Changing an antibody Fv against a Lentzea DUF5753 protein

The target is a DUF5753 domain-containing protein from Lentzea, possibly a single domain of it: MNVVHGLLQAPDYIPYVVHASSKLSADERPTVISNRIARQMTVLDGYRTVTIYMHEQALRLPVGSPEIMAEQYHHLLRLSVRPYLTIRVVPTAFGPHAGLAGDFDLLKFKKIPPIVYVESEGANVFLEDQPSVGLYDTALMSLGRAALDEAQTRKLITDIIGEEFQHGQVAEE

The starting Fv, numbered sequentially along each chain: VH: EVQLLESGGGLVQPGGSLRLSCAASGFTVSYYQINWVRQAPGKGLEWVSSIDSNQNLTYYADSLKGRFTISRDNSKNTLYLQMNSLRAEDTAVYYCARIRFDALDIWGQGTLVTVSS VL: QSVLTQPPSASGTPGQRVTISCTGTSSLSDGYGFISWYQQLPGTAPKLLIYGNSNRPSGVPNRFSGSKSGTSASLAISGLRSEDFADYYCGTDDYSKDRFVFGGGTRLEIK

Here is the predicted structure of the unmutated complex.
């Protein structure tokens, strides 16, 4: 998926992602939306330290409208300063990485063992056992080498906000 | 139409208590951060409190000294501001407002609280 | 802790252009804070005019514009109309303290 990470999606952004799913009927969409928001609250509860890696392509893919994307960018900046949450963007220039599954996240915690979050269509799984988390540590080291740090990530998002709204009406000069 | 509507203001004596309500329509209130902002007569805007979409994340202006509590009832799509140990300086119009774009994009009409003997 | 400072008043003539300043301390220079602007007509609730330093929400006329440079932000109103004479507030989300901060407000008066 080339959209903003599900744990980082603003409430106005989520419906456009859900509506694009070919697997869901109109009757199923409200429940999927509310479940995604509830999952965000469960994982991002302020009691655990979480690191989320997100590809730059997710920031570049328009979803909904310019106002929907503006809210999404500002939402990311608000989240990025939470002491319990680290957001790191993987730049497009690094491309795919060996050993990266593409549909998982590693959730690291200060006071409890890390867990692996696997997100796919139709299912979401938390892996908490030490052997499973250990297997994904290699992927984490690869992501850590490729990803922007927190300050670089915030600057990229801030730059995108400036770029998007300078050109939001008509052609550039 | 997206709206916020405050209620519960009135006249109260110093040391008294009052609970304000902020009812949302046209959107699900629990999906957004909502704020209380007040304005004393003839004065500027003062941020009071906020509640995150995660209702365990609540924030307050230091000037309140723990006298106010923000909460949310998702089944009624409504927020509350419980105000205790009220003082004359709490006399103000109280607004609720929604965060979008790191800005307060939708405001209610306000409810007047008057603290006077 | 951020403090946003506005002049207490400004004046303008209908048809002219006016600029209202909003100056902060270190929070405006950190690159994480964005300035929003609010209009308050007499006896009414505030209304969002500008978010993200310079962006207009749908329905706000293009004669309102915002900018930010360093620790200073400005609201410019061109082609002043009688309905523009109101109180104007700048605001910012102070991420470091999990609070919202307003300037003291500027009353725009007819010259």
């Amino acid at each position: 998926m080339n959209v903003v990470h599900g744990l980082l999606q603003a409430p106005d952004y989520i419906p456009y992602v859900v509506h694009a799913s070919s697997k869901l009927s109109a009757d199923e969409r409200p429940t999927v939306i509310s479940n995604r928001i509830a999952r965000q609250m469960t994982v991002l509860d302020g009691y655990r330290t979480v690191t989320i890696y997100m590809h730059e392509q997710a920031l570049r893919l328009p979803v909904g409208s310019p106002e929907i994307m503006a809210e999404q960018y500002h939402h990311l900046l608000r989240l990025s300063v939470r002491p319990y949450l680290t957001i790191r963007v993987v730049p497009t220039a690094f491309g795919p990485h060996a050993g990266l599954a593409g549909d998982f996240d590693l959730l690291k915690f200060k006071k409890i063992p890390p867990i692996v979050y696997v997100e796919s269509e139709g299912a979401n799984v938390f892996l908490e056992d030490q052997p499973s988390v250990g297997l994904y540590d290699t992927a984490l080291m690869s992501l850590g080498r490729a990803a922007l740090d927190e300050a670089q990530t915030r600057k990229l998002i801030t730059d995108i906000i400036g770029e998007e709204f300078q050109h939001g009406q008509v052609a550039e000069e | 139409e997206v709206q916020l509507l405050e209620s519960g203001g009135g006249l109260v004596q110093p040391g008294g208590s009052l609970r304000l309500s902020c009812a949302a329509s046209g959107f699900t209130v629990s999906y957004y951060q909502i704020n209380w902002v007040r304005q004393a007569p003839g004065k500027g805007l003062e941020w009071v409190s906020s509640i995150d979409s995660n209702q365990n994340l609540t924030y307050y202006a230091d000037s309140l000294k723990g006298r106010f509590t923000i909460s949310r009832d998702n089944s009624k799509n409504t927020l509350y501001l419980q105000m205790n140990s009220l003082r004359a300086e709490d006399t103000a119009v109280y607004y609720c407002a929604r965060i979008r774009f790191d800005a307060l994009d939708i405001w209610g009409q306000g409810t007047l609280v008057t603290v006077s003997s | 802790q951020s403090v946003l400072t506005q002049p207490p008043s400004a004046s303008g003539t209908p048809g002219q252009r006016v600029t209202i300043s909003c100056t902060g301390t270190s929070s405006l220079s950190d690159g994480y804070g964005f300035i929003s602007w609010y209009q308050q007509l007499p006896g009414t609730a505030p209304k969002l005019l500008i978010y993200g330093n310079s962006n207009r929400p749908s329905g706000v006329p293009n004669r309102f514009s915002g900018s930010k440079s360093g620790t200073s932000a400005s609201l410019a109103i061109s082609g002043l109309r009688s309905e523009d004479f109101a109180d104007y507030y700048c605001g910012t989300d102070d991420y470091s303290k999990d609070r919202f901060v307003f300037g003291g407000g500027t009353r725009l008066e007819i010259k």

All structures and binding effects here are predicted by computation, and none was measured.

What does heavy-chain Y31->N do to the starting design, our first template, where this CDR-H1 tyrosine rests on target P11 and I37? Predicted affinity decreases. Asparagine keeps P11 but loses I37, probably because a short polar side chain covers this nonpolar patch poorly.

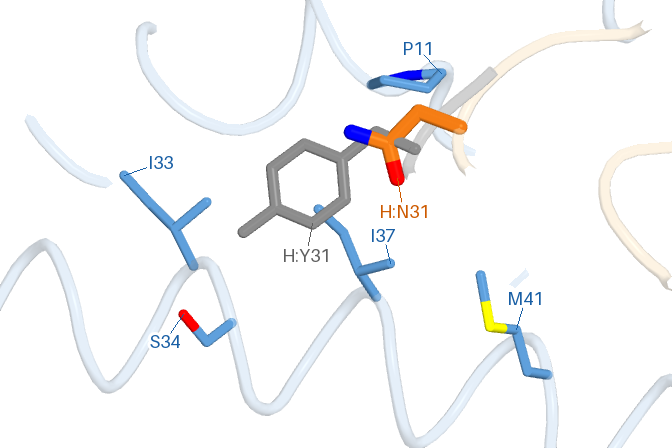
Heavy-chain Y31->N near target P11 and I37, with the old side chain gray, the new one orange and target residues blue. Here and below, any dashes link polar atoms that lie close in one sampled model; a bond that most other predictions lack is treated as absent in the text.

How does light-chain S54->N/Y95->L fare, given that S54 has no lasting contact and Y95, in CDR-L3, lies against target R78 and V81? The calculation favors it, and it becomes the template. N54 reaches target Q169, while L95 keeps the tyrosine's partners and adds L77. Leucine may fit that largely aliphatic surface better, though either change could be responsible.

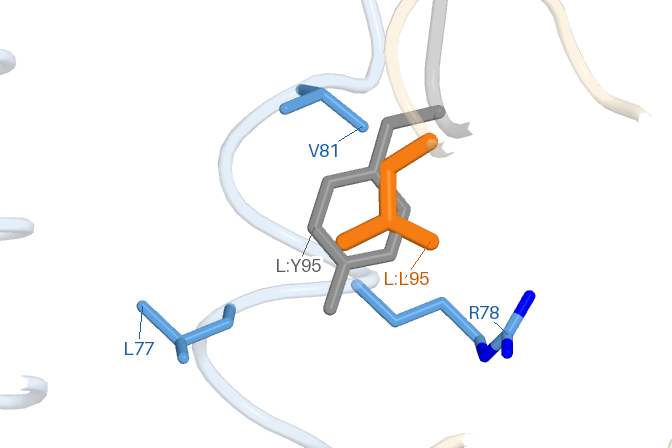
Light-chain Y95->L with target L77, R78 and V81.

Next, what of heavy-chain F101->K/light-chain Y32->T? F101, in CDR-H3, lies along target E67, A70 and E71, its backbone hydrogen-bonded to E71, and Y32 contacts target L77, R154 and T158. By the model, this variant is far less likely to bind. The Fv shifts, K101 pairs with target E150, T32 loses R154, and heavy-chain D102 loses its salt bridge to target R78. Lysine may be unable to fill the ring's seat, despite the acids nearby.

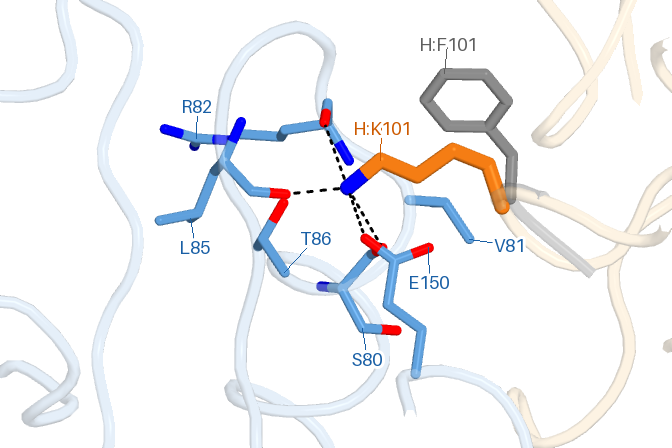
Heavy-chain F101->K near target V81, R82 and E150, with the old binder laid onto the new pose.

In CDR-H1, S30 grazes target M41, while Y32 covers target P11 and hydrogen-bonds to D12. What follows from heavy-chain S30->Y/Y32->R? Predicted affinity falls sharply. Y30 gains packing on I37 and M41, and R32 forms salt bridges with D12 and E71, but heavy-chain F101 loses its backbone bond to E71. The new charge may disturb how CDR-H3 sits.

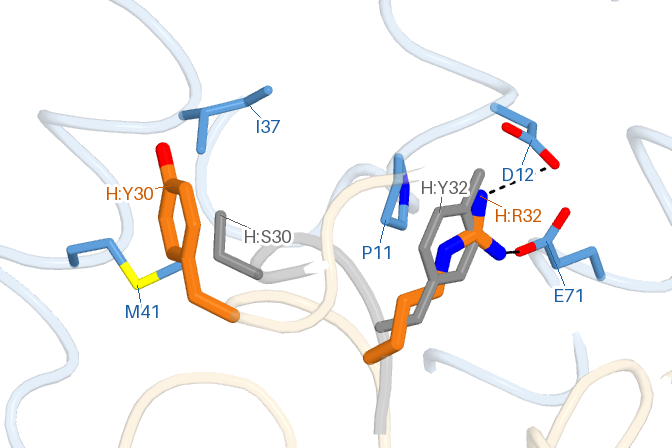
Heavy-chain S30->Y/Y32->R with target P11, D12, I37, M41 and E71.

What happens with heavy-chain Y59->I/R100->Y, where Y59 has no stable contact and R100 forms salt bridges with target D12 and E67 and leans on E71? The calculation strongly disfavors it. I59 stays uninvolved. Y100 hydrogen-bonds to D12, but the salt bridges vanish and the Fv moves, breaking bonds to target H74 and R78. This acidic patch probably needs a positive partner.

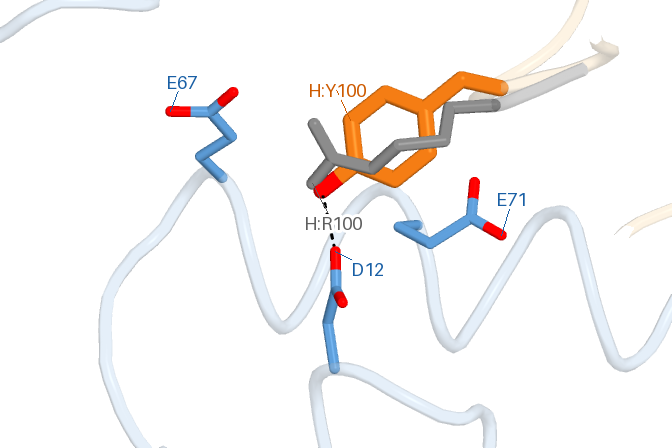
Heavy-chain R100->Y with target D12, E67 and E71.

Heavy-chain S53 only brushes target M41, and light-chain N54 rests on target Q169. How does heavy-chain S53->I/light-chain N54->L compare? Predicted affinity hardly moves, so the template stays. I53 settles on M41, L54 trades Q169 for a faint touch on F165, and heavy-chain Q33 loses its hydrogen bond to target R78. Gains and losses may cancel.

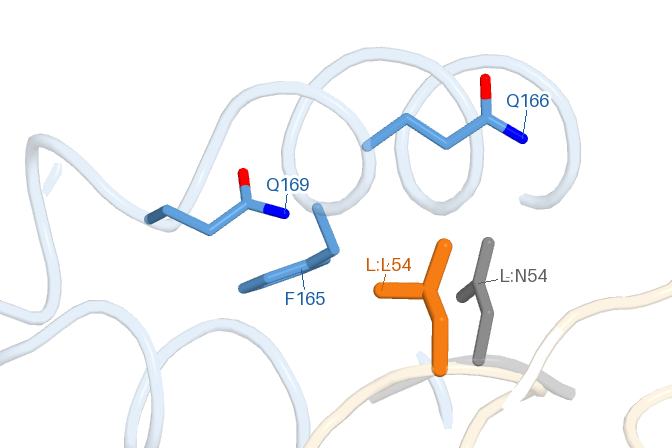
Light-chain N54->L near target F165 and Q169.

What is the effect of heavy-chain F101->T/light-chain F34->L? F101 covers target E67, A70 and E71, and F34, in CDR-L1, spans target H74, L77, T158 and I161. The pair is predicted to be harmful. In a shifted pose, T101 leaves E67 for H74 and R78, and L34 retains only H74 and I161. Smaller side chains probably fill these helical surfaces less well, although this variant cannot divide the blame.

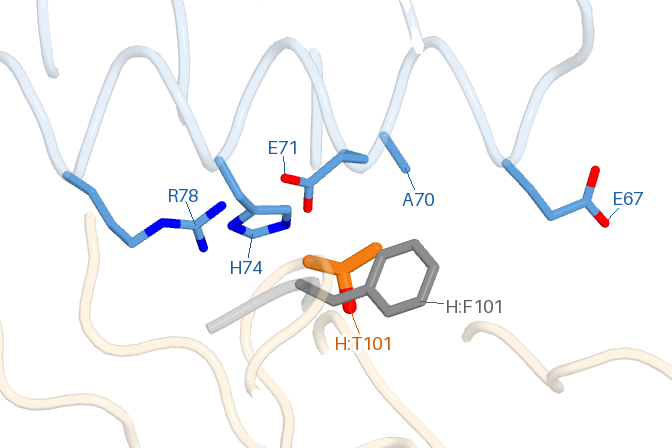
Heavy-chain F101->T with target E67, A70, E71, H74 and R78.

Light-chain Y32 sits on target L77, R154 and T158, so what does Y32->N do alone? It is predicted to be harmless, though no gain. Asparagine only skims L77, which suggests that the ring's contacts contribute little.

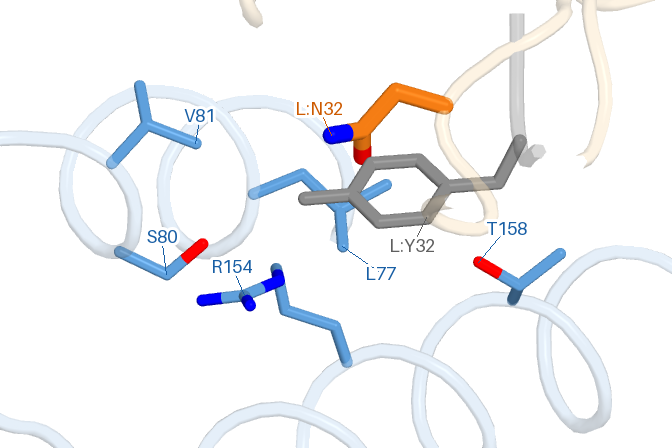
Light-chain Y32->N near target L77, R154 and T158.

And heavy-chain Y31->P/light-chain D30->A, which replaces the tyrosine on target P11 and I37 and an aspartate paired with target R154? The calculation sees little difference. The salt bridge goes, apparently at little cost. Proline, unlike the earlier asparagine, keeps both P11 and I37, so nonpolar coverage may matter more than aromaticity.

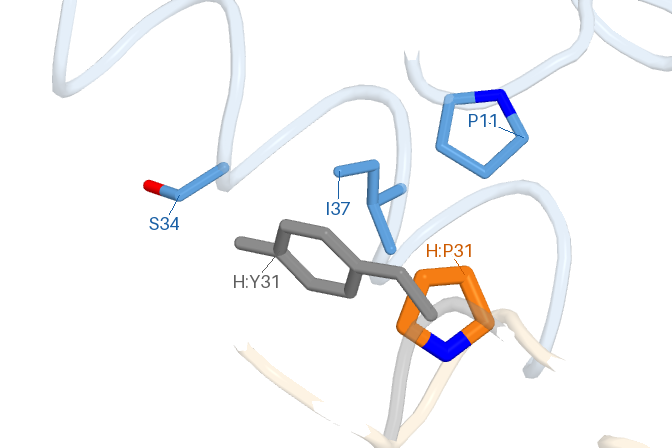
Heavy-chain Y31->P with target P11, S34 and I37.

Heavy-chain I99, in CDR-H3, scarcely reaches target R78. What comes of I99->F? Predicted affinity drops steeply. The ring packs against R78, but heavy-chain Q33 loses its bond to that arginine, heavy-chain D52 loses its salt bridge with target R82, and light-chain F34 leaves target T158. The added bulk probably crowds its neighbors.

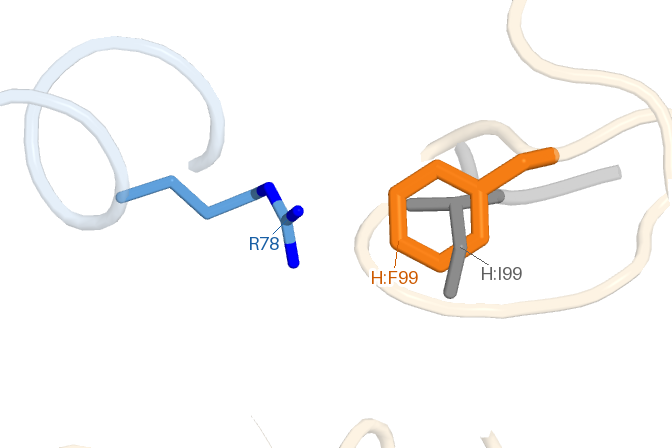
Heavy-chain I99->F with target R78.

What about heavy-chain Y32->R/light-chain R56->K, with Y32 on target P11 and D12, and R56 hydrogen-bonded to target Q169? The model makes this variant less likely to bind. K56 loses the hydrogen bond. R32 again pairs with D12 and E71, and heavy-chain F101 again loses its backbone bond to E71. The repetition implicates arginine, although it is never tested alone.

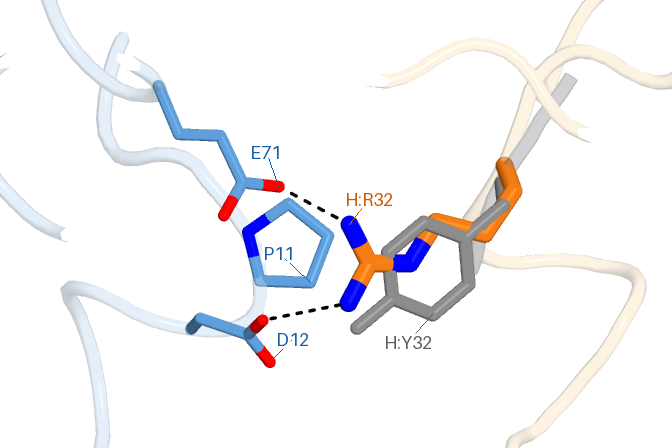
Heavy-chain Y32->R with target P11, D12 and E71.

How does heavy-chain F101->M/light-chain D98->S perform, when F101 covers target E67, A70 and E71 and D98 has no persistent partner? Predicted affinity is essentially unchanged. S98 remains uninvolved, and methionine loses A70 but preserves E67, E71 and the backbone bond. A long nonpolar side chain seems able to replace the ring, where the lysine and threonine variants shifted the pose.

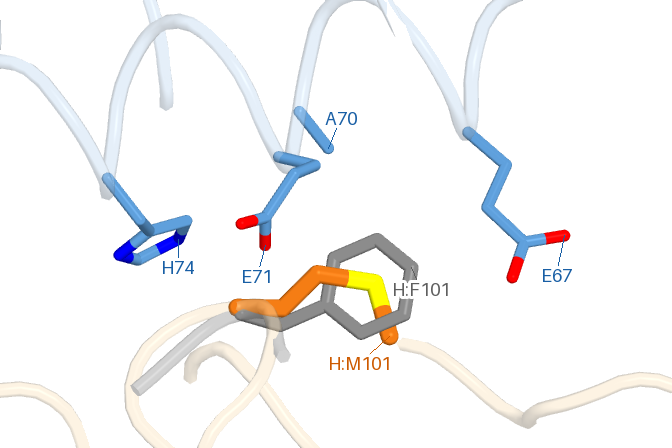
Heavy-chain F101->M with target E67, A70, E71 and H74.

What results from heavy-chain Y59->K/light-chain F34->A, changing a residue without regular contacts and the ring on target H74, L77, T158 and I161? This variant is strongly disfavored by the calculation. The model finds no reliable placement for the Fv, so new contacts cannot be read. Losing the ring's nonpolar bulk is a plausible cause, though K59 may contribute.

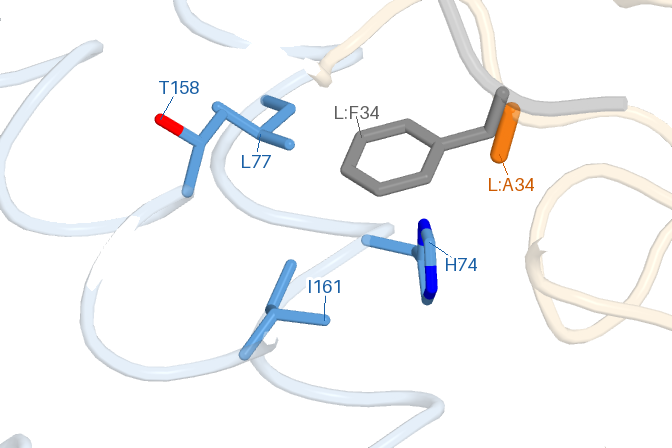
Light-chain F34->A with target H74, L77, T158 and I161.

Heavy-chain D102, in CDR-H3, packs and hydrogen-bonds with target H74 and forms a salt bridge with R78. What does D102->S do? Predicted affinity increases, and this variant becomes the template. Serine keeps the H74 interactions and gives up the salt bridge, so contacts alone do not explain the gain. Perhaps burying the carboxylate costs more than it returns, since light-chain D93 already pairs with R78.

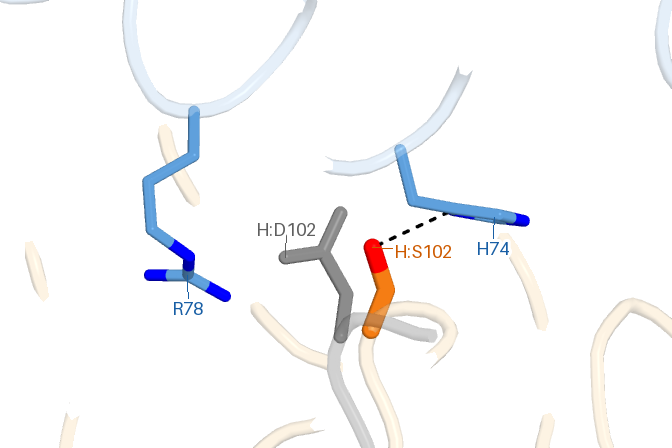
Heavy-chain D102->S with target H74 and R78.

In CDR-H2, D52 pairs with target R82 and N54 hydrogen-bonds to target Y84. Where does heavy-chain D52->E/N54->I lead? The calculation rates it level with the template, which is retained. E52 keeps the salt bridge and bonds to Y84, and I54 nestles against target M41, L44 and Y84. Light-chain D93 loses its salt bridge with R78, however, which may offset these gains.

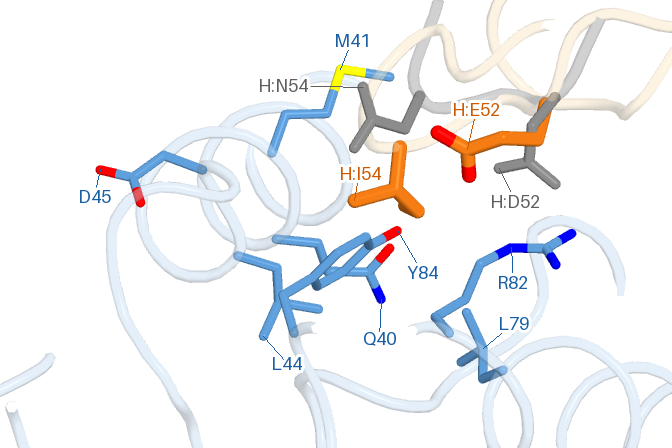
Heavy-chain D52->E/N54->I with target M41, L44, R82 and Y84.

What does light-chain F34->L do by itself at target H74, L77, T158 and I161? It is predicted to be harmful. Leucine loses T158 and makes only glancing contact with the rest. Being nonpolar seems insufficient here without the ring's breadth, consistent with both earlier variants at this position.

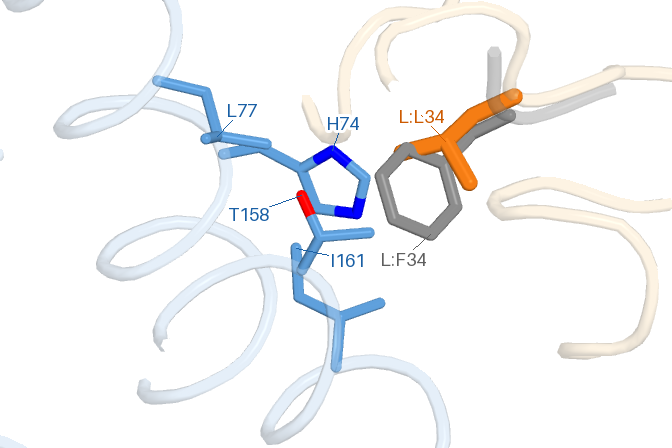
Light-chain F34->L with target H74, L77, T158 and I161.

How does heavy-chain Y31->L/R100->K compare, with Y31 on target P11 and I37, and R100 bridging target D12 and E67? Predicted affinity holds about steady. Leucine keeps both nonpolar contacts. Lysine loses E67 but still pairs with D12 and lies on E71, suggesting that positive charge matters more than arginine's shape.

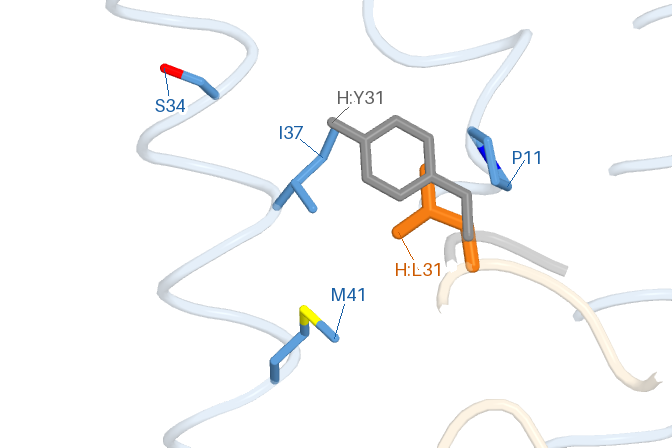
Heavy-chain Y31->L with target P11, S34, I37 and M41.

The best design carries light-chain S54->N/Y95->L and heavy-chain D102->S. It has a confidently modelled interface, and the calculation greatly favors it over the start: VH: EVQLLESGGGLVQPGGSLRLSCAASGFTVSYYQINWVRQAPGKGLEWVSSIDSNQNLTYYADSLKGRFTISRDNSKNTLYLQMNSLRAEDTAVYYCARIRFSALDIWGQGTLVTVSS VL: QSVLTQPPSASGTPGQRVTISCTGTSSLSDGYGFISWYQQLPGTAPKLLIYGNNNRPSGVPNRFSGSKSGTSASLAISGLRSEDFADYYCGTDDLSKDRFVFGGGTRLEIK

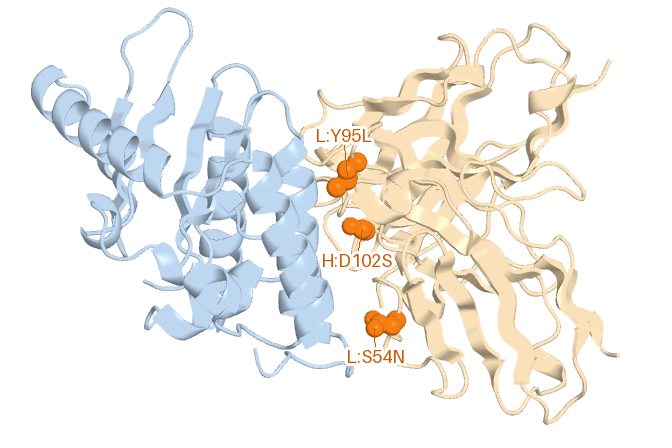
The final complex, with the target pale blue, the binder pale orange and side chains that differ from the start as orange spheres.

What does this target want from a binder? The predictions favor a broad aromatic ring at light-chain 34 against target H74, L77, T158 and I161, and phenylalanine or methionine at heavy-chain 101 along target E67 and E71. They favor a positive charge at heavy-chain 100 facing target D12, tyrosine at heavy-chain 32, and nonpolar coverage of target P11 and I37 from heavy-chain 31. Small, neutral serine suits heavy-chain 102 beside target H74. Light-chain L95 fits target L77, R78 and V81, although its benefit is not separated from that of light-chain N54. Heavy-chain Q33 and light-chain D93 engage target R78, and an acid at heavy-chain 52 meets target R82, while the light-chain contacts with target R154 appear dispensable.

The predictions argue against shrinking light-chain F34, enlarging heavy-chain I99 to phenylalanine, or putting asparagine at heavy-chain 31. Less certainly, because other changes came with them, they disfavor arginine at heavy-chain 32, an uncharged residue at heavy-chain 100, and lysine at heavy-chain 101. An extra salt bridge is not in itself a reason to expect tighter binding.